The target is the methylated-DNA--protein-cysteine methyltransferase from Entomospira.

Target sequence: MAGYYQSPIGWWKIEAVGEALTWVGMVDSVSFQEQATTLEQETMQQLDAYFHGRLTVFDVPYSLGELSPFSHQIFQLLLDHVGYGQRITYGELANMANAPGASRAVGRAMSSNPITIIVPCHRVVGRHQIGGYAWSTSKKIWLLDHELQHLRAQR

Starting minibinder: MSYEAQQALTTAVFRVLTRNPDDTSPEAVLIRRLREEGRATPDREDRAVILERMLRALEAWLRREAAQ

Backbone model:
Amino acid sequence: MAGYYQSPIGWWKIEAVGEALTWVGMVDSVSFQEQATTLEQETMQQLDAYFHGRLTVFDVPYSLGELSPFSHQIFQLLLDHVGYGQRITYGELANMANAPGASRAVGRAMSSNPITIIVPCHRVVGRHQIGGYAWSTSKKIWLLDHELQHLRAQR
Amino acid sequence: MSYEAQQALTTAVFRVLTRNPDDTSPEAVLIRRLREEGRATPDREDRAVILERMLRALEAWLRREAAQ
Repeated sequence: MAGYYQSPIGWWKIEAVGEALTWVGMVDSVSFQEQATTLEQETMQQLDAYFHGRLTVFDVPYSLGELSPFSHQIFQLLLDHVGYGQRITYGELANMANAPGASRAVGRAMSSNPITIIVPCHRVVGRHQIGGYAWSTSKKIWLLDHELQHLRAQR
Repeated sequence: MSYEAQQALTTAVFRVLTRNPDDTSPEAVLIRRLREEGRATPDREDRAVILERMLRALEAWLRREAAQ
């Protein structure tokens, strides 16, 4: 089963197994839609609130699945320390993980993120450039700018 | 609160609210209000206070259920 959400930057597919999200990512097109589960529907509602600037923290259950211990550590550090409207460099995140010099490994961990937006890999950037993103650099820039604009509006 | 504890809390709250959509008890009402407040609170320290309150409300809800 899957839910779909149309955002300003394209379509998102939301998948859950049992009581945990297993996938949140962009798709090029919406195919046949099965009925979304309650968790998938809740996630679609929170994504809508996020894209309208009304939500800054997601609170839906998810599973990162089978990731290496390093990737799990990196995602946990990201979730614990890099909030809405903030960003961190690959090198800084590697340092937090006690792995100085592991910026490329952090980048590979970011590319393995199954729960995008909610696990905010878009907030991890390069020192001199934005860096890559699973679906495009322009979408990464959009998300970063979106978060910053709505923080300013709240002030 | 650790990542694991926050995930456990999120899962338990989601389960309670989805399995009891018509629950109007003070505990359930408070949990729903705290969820909405938390989703709009980017500051980590302020959100930690909300999460502690949500945990206490969940524990109270569970004690009430256990007493039935």

All structures and effects described here come from computational prediction, and real binding may differ.

The first step, R44K, was predicted to be about level with the starting design, which remained the reference (the best design so far). In the binder's third helix, R44 had rested against the target's D80 and made hydrogen bonds to its backbone and to H81. Lysine kept only the backbone bond, suggesting that the other contacts added little.

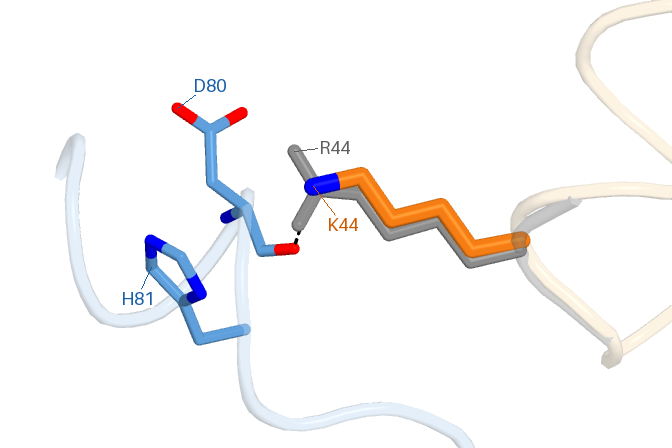
R44K near the target's D80 and H81, with the old side chain in gray, the new one in orange and target residues in blue. Here and below, any dashes link polar atoms that lie close in one sampled model; a bond that most other predictions lack is treated as absent in the text.

With Q6N/R19K, the modelled binder performed much like the reference, and the pair was not kept. Both positions lie in the first helix. Q6 had only grazed the target's D80, while R19 had formed a salt bridge with the target's E19. Neither replacement held a steady contact, so that bridge seemed dispensable, at least with a positive charge still at binder position 19.

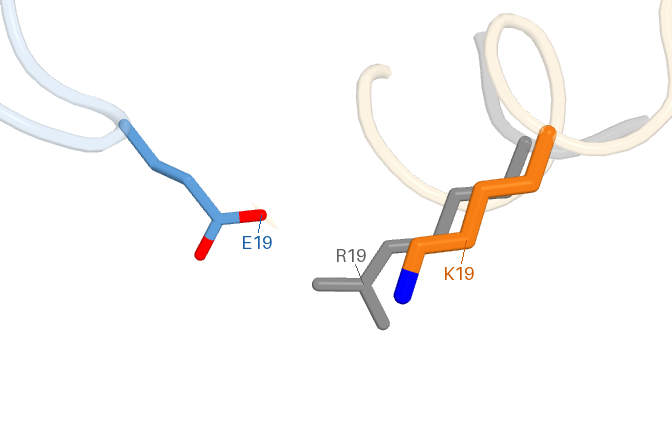
R19K beside the target's E19.

R47D appeared to impair predicted binding severely. R47, in the third helix, had lain against the target's V57, and with aspartate the binder could no longer be placed with confidence. Arginine's long stem can cover a hydrophobic side chain, whereas aspartate is short and brings a negative charge to an already acidic region. Either difference could have mattered.

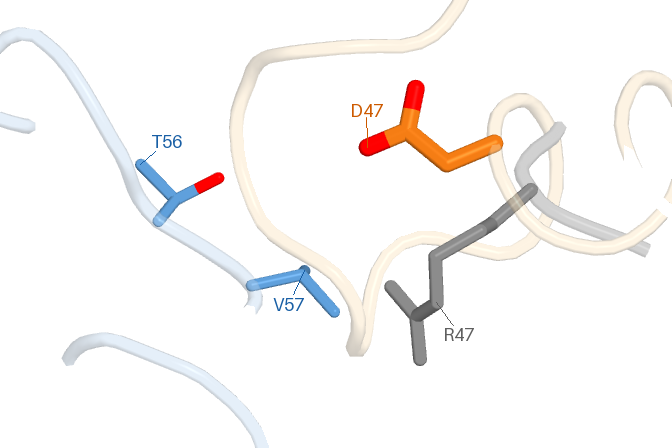
R47D laid onto the earlier design's pose, by the target's T56 and V57.

T41K was probably looser than the reference, according to the prediction. Threonine and lysine at this binder loop position both merely brushed the target's T56 and V57, and the neighboring binder residue P42 even gained a contact with the target's L151. The contacts did not explain the loss.

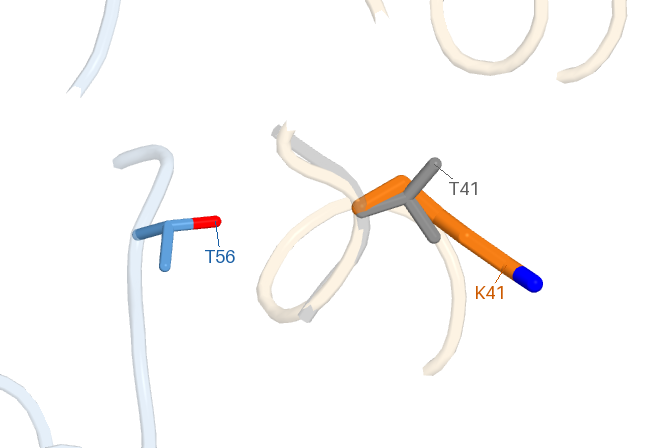
T41K next to the target's T56.

The binder carrying T11S underperformed the reference in the model. This first-helix position made only glancing contact with the target's P61, before and after. Serine lacks threonine's methyl group, which may have helped fill the space by the proline ring, but the contacts showed no clear difference.

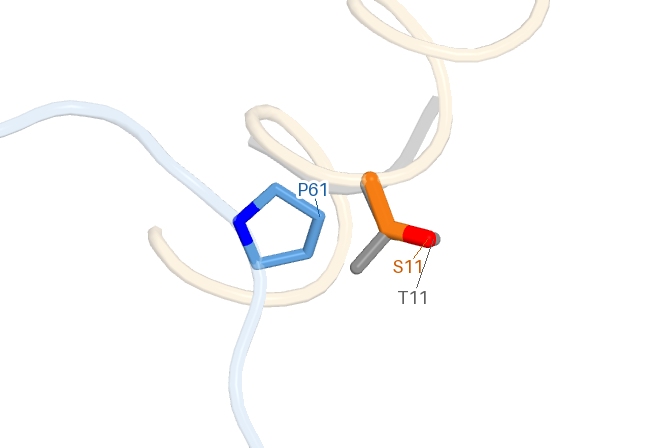
T11S beside the target's P61.

F14Y/R47L appeared to weaken predicted binding drastically, leaving no reliable pose. The binder's F14 had sat among the target's T38, L39, E42 and P61, and tyrosine added a polar hydroxyl to that ring. Leucine removed the charge and reach of the binder's R47, next to the target's V57. The damage could not be assigned to either change.

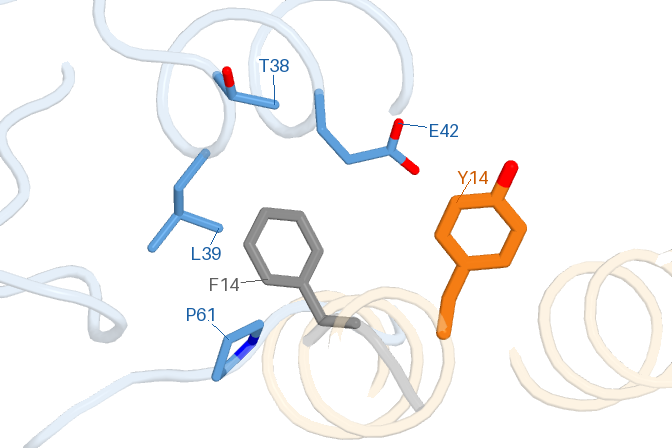
F14Y laid onto the earlier design's pose, among the target's T38, L39, E42 and P61.

E4L/T41L was expected to bind far more loosely than the reference. The binder's E4, in the first helix, had only skimmed the target's Q76, and T41 was similarly marginal at the target's T56 and V57. With leucine at both, the model found no dependable placement. Such faint contacts offered little explanation, though this was another setback involving the loop threonine.

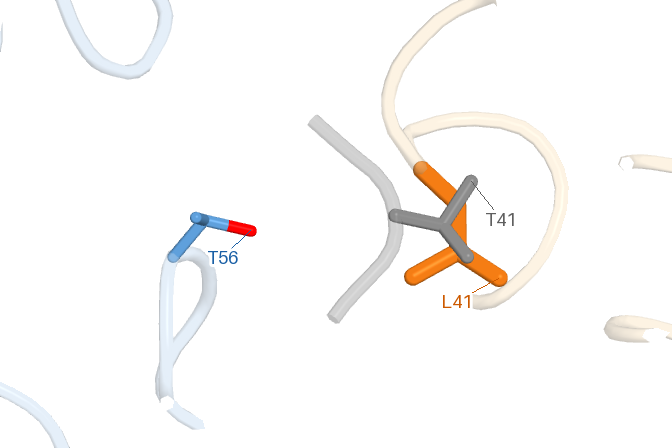
T41L laid onto the earlier design's pose, near the target's T56.

With R35L, the binder fell short of the reference in the prediction. From the second helix, R35 had formed salt bridges with the target's E42 and D59 and a hydrogen bond to the D59 backbone. Leucine could only lean on E42, and the pose shifted. The binder's Y3, Q6 and Q7 found new hydrogen bonds, but its T10 lost the target's P61, and its R39 lost the target's L55 and a backbone pairing with T56. The arginine probably helped hold the binder in register.

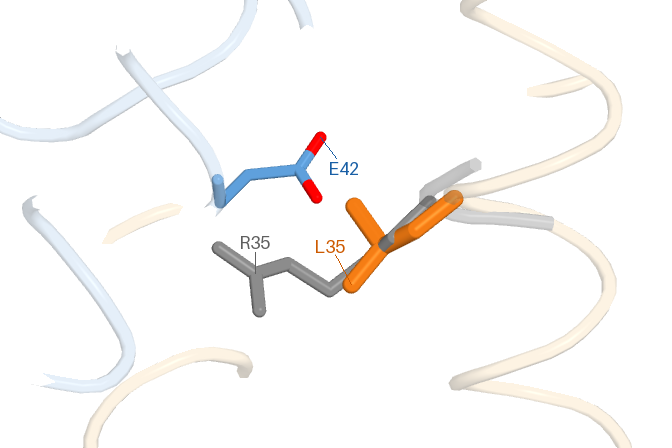
R35L by the target's E42, with the old binder laid onto the new pose.

R35Q/R47F appeared to be very damaging to predicted binding, and the binder's position became uncertain. Glutamine can make hydrogen bonds but cannot replace R35's salt bridges to the target's E42 and D59. Phenylalanine put a rigid ring where R47 had met the target's V57. Their separate effects were unknown, but every variant lacking R47 had fared very badly, whether the replacement was acidic, aliphatic or aromatic.

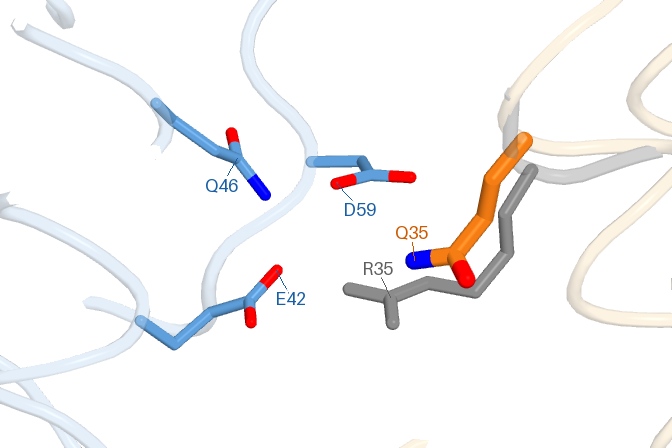
R35Q laid onto the earlier design's pose, facing the target's E42, Q46 and D59.

R19Q came out as probably weaker than the reference. The binder's salt bridge to the target's E19 disappeared, and farther away its R44 stopped resting against the target's D80. Lysine had also lost the bridge, with no apparent cost when paired with Q6N. One reading is that a positive charge helps near E19 even without a steady pairing.

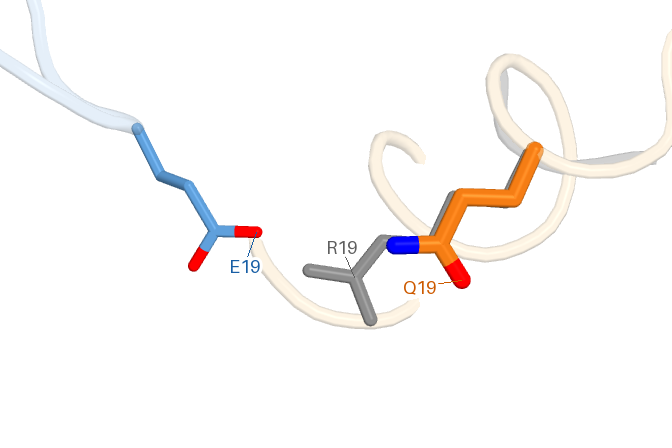
R19Q beside the target's E19.

The F14V binder was predicted to do worse than the reference. Phenylalanine had spanned the target's T38, L39, E42 and P61, whereas valine reached only P61. The binder's T11 picked up a contact with the target's E19, but this apparently did not make up for the surface that the ring had covered.

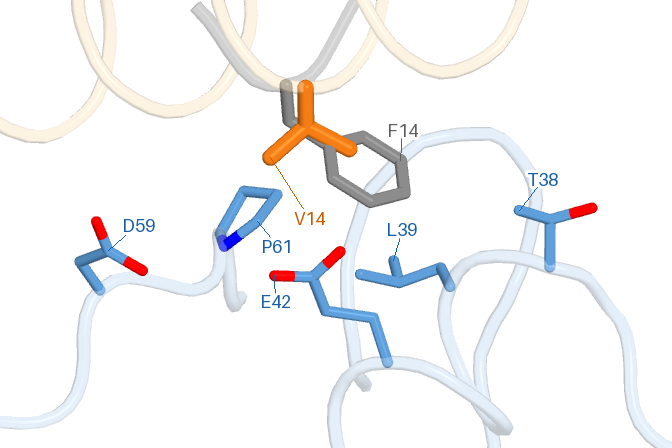
F14V among the target's T38, L39, E42, D59 and P61.

Q7F/F14V appeared to reduce predicted binding sharply, with no trustworthy pose. In the binder's first helix, Q7 had lain against the target's Y62 and made a hydrogen bond to its backbone, which a phenylalanine side chain cannot do. Since F14V alone had been less harmful, Q7F seemed to add to the damage, plausibly by removing that bond.

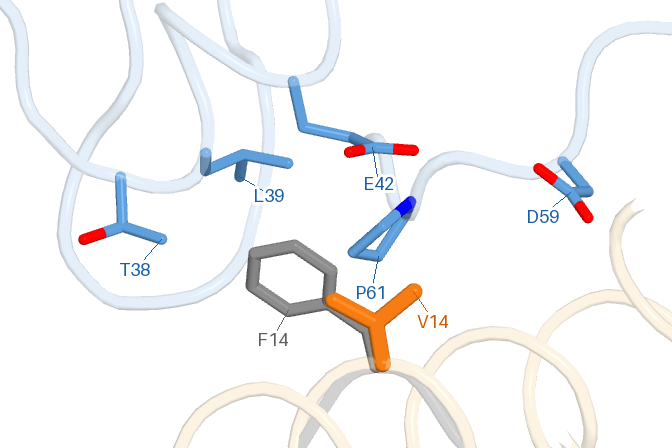
F14V laid onto the earlier design's pose, near the target's T38, L39, E42 and P61.

Y3L/Q7R was predicted to be tighter than the reference and took its place. Near the start of the first helix, leucine kept Y3's contacts with the target's Q76 and L79 but gave up Y62. Arginine preserved both of Q7's roles, lying against Y62 and bonding to its backbone. The binder's R15 also settled against the target's E19. Leucine may suit the hydrophobic L79, and added positive charge may suit this acidic face, but neither change was tested alone.

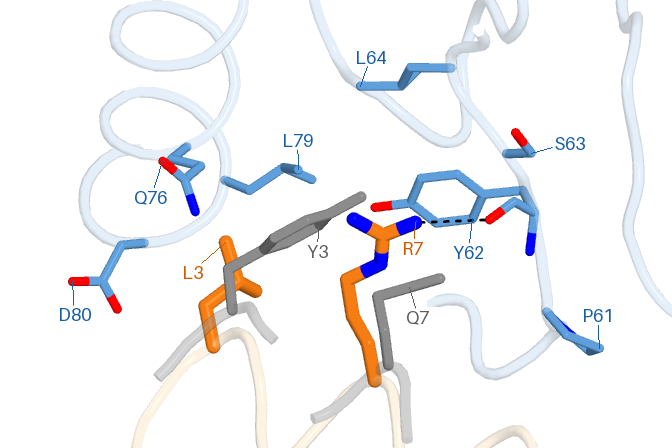
Y3L/Q7R with the target's P61, Y62, Q76, L79 and D80.

With R15Y added, the modelled binder underperformed the new reference. Tyrosine at this first-helix position touched the target's E19 and P61 and bonded to the E19 backbone, but the salt bridge was gone. The binder's L3 and T11 gained contacts, while its T10 lost the target's V60 and P61, and its F14 lost T38. The charge pair and the original seating of the helix were probably worth more than the gains.

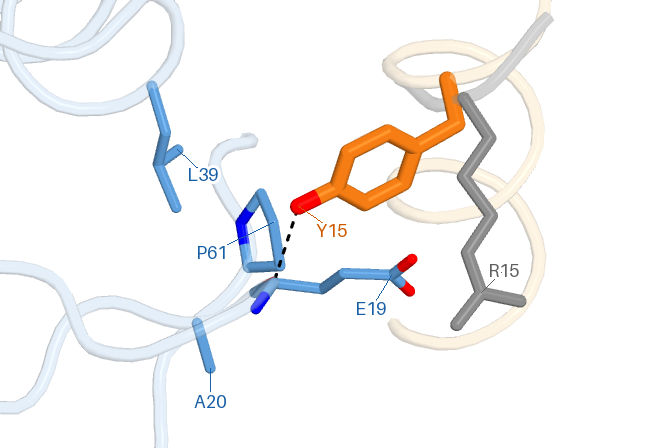
R15Y near the target's E19, A20, L39 and P61.

F14W appeared to improve predicted binding, and it joined Y3L/Q7R in the reference. Tryptophan kept the contacts with the target's L39 and P61, exchanged T38 for E19, and made a hydrogen bond to E42. The binder's T11 also closed onto P61. An indole offers a broad hydrophobic face and an NH donor, a good match for a greasy patch bordered by glutamates. Together with the valine result, this suggested that the site rewards a large ring.

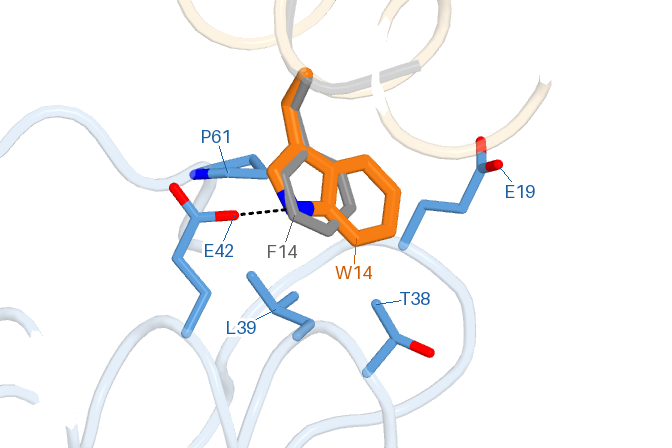
F14W among the target's E19, T38, L39, E42 and P61.

E4I/A40V was probably much looser than the reference, as the model could not settle on a binding pose. The binder's E4 had no steady target contact, and A40, in the second helix, had only brushed the target's R54 and T56. Branched side chains might have disturbed the helices or crowded the approach, but the contacts did not reveal a cause.

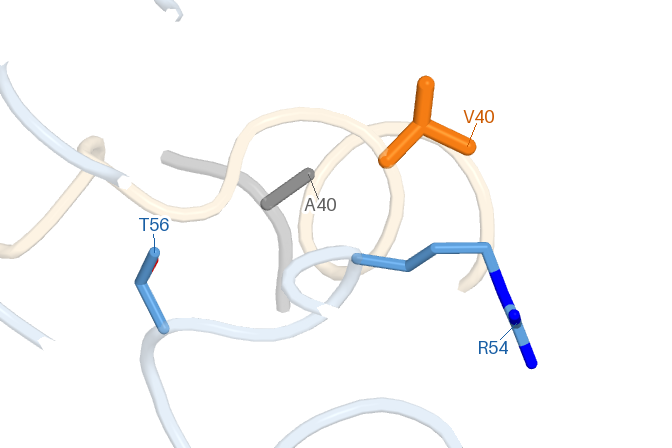
A40V laid onto the earlier design's pose, by the target's R54 and T56.

The binder with T18R did worse than the reference in the prediction. Threonine at this first-helix position had hardly reached the target's T38, while arginine lay against it. The added contact formed no salt bridge, and nothing in the contacts accounted for the decline.

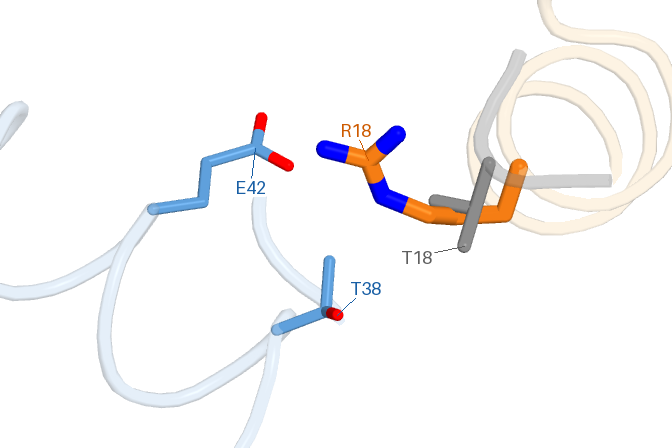
T18R near the target's T38 and E42.

T10A/A40V appeared to undermine predicted binding heavily, leaving the pose unresolved. The binder's T10 had fitted against the target's D59 and V60, where alanine would offer less surface, and valine again enlarged A40 beside the target's R54 and T56. Both pairs containing A40V had fared very poorly, which made it a suspect, although it was never tried alone.

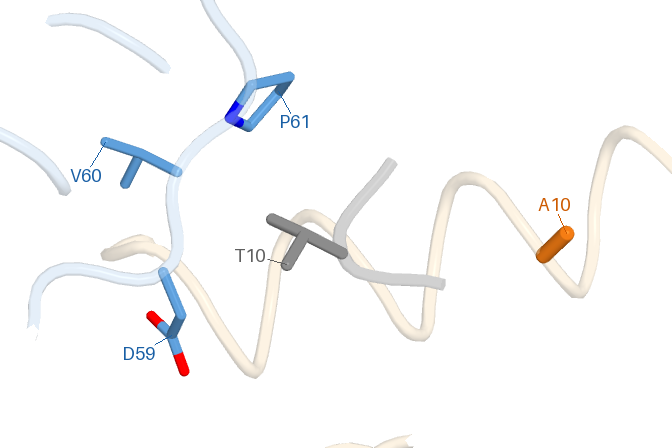
T10A laid onto the earlier design's pose, against the target's D59, V60 and P61.

L3W/T18R was expected to bind more loosely than the reference. Tryptophan met the same target residues as leucine, Q76 and L79, and this time the arginine only grazed the target's T38. T18R had already been unfavorable alone, so the tryptophan's own effect was unclear, beyond failing to rescue it.

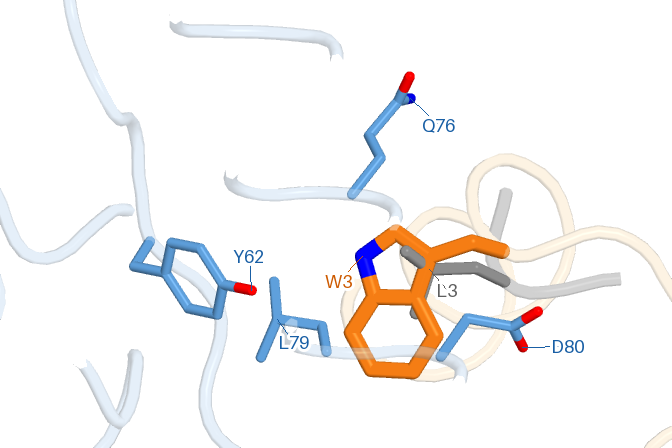
L3W beside the target's Y62, Q76, L79 and D80.

The best design overall carried Y3L/Q7R/F14W. It was predicted to bind far better than the starting design, with a confidently modelled interface.

Final minibinder: MSLEAQRALTTAVWRVLTRNPDDTSPEAVLIRRLREEGRATPDREDRAVILERMLRALEAWLRREAAQ

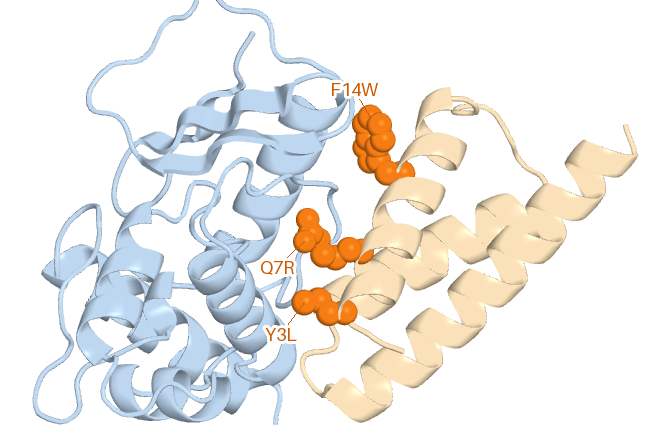
The final complex, with the target in pale blue, the binder in pale orange and the side chains that differ from the start as orange spheres.

Against this target, the predictions favor a first helix with a large aromatic at binder position 14, best of all tryptophan, covering the target's L39 and P61 and donating a hydrogen bond to E42. Alongside it, they favor threonines at binder positions 10 and 11 over the target's D59 to P61 stretch. The preferred pairing at positions 3 and 7 was leucine against the target's Q76 and L79, and arginine bonding to the target's Y62 backbone.

Around that core, the predictions favor positive charge facing the target's acids: binder R15 and a basic residue at 19 toward E19, R35 toward E42 and D59, and R39 toward D59. R39 was never varied, but its backbone also paired with the target's T56 and V57. Binder R47 over the target's V57 is best retained, while position 44 accepted lysine as well as arginine near the target's D80.

They argue against shrinking binder position 14, removing the charge at 15, 19, 35 or 47, and giving up the hydrogen-bond donor at 7. Variants with larger side chains at binder positions 18, 40 or 41, or hydrophobic ones at 4, also fared worse, though often with a second change, so even positions that hardly contact the target deserve caution.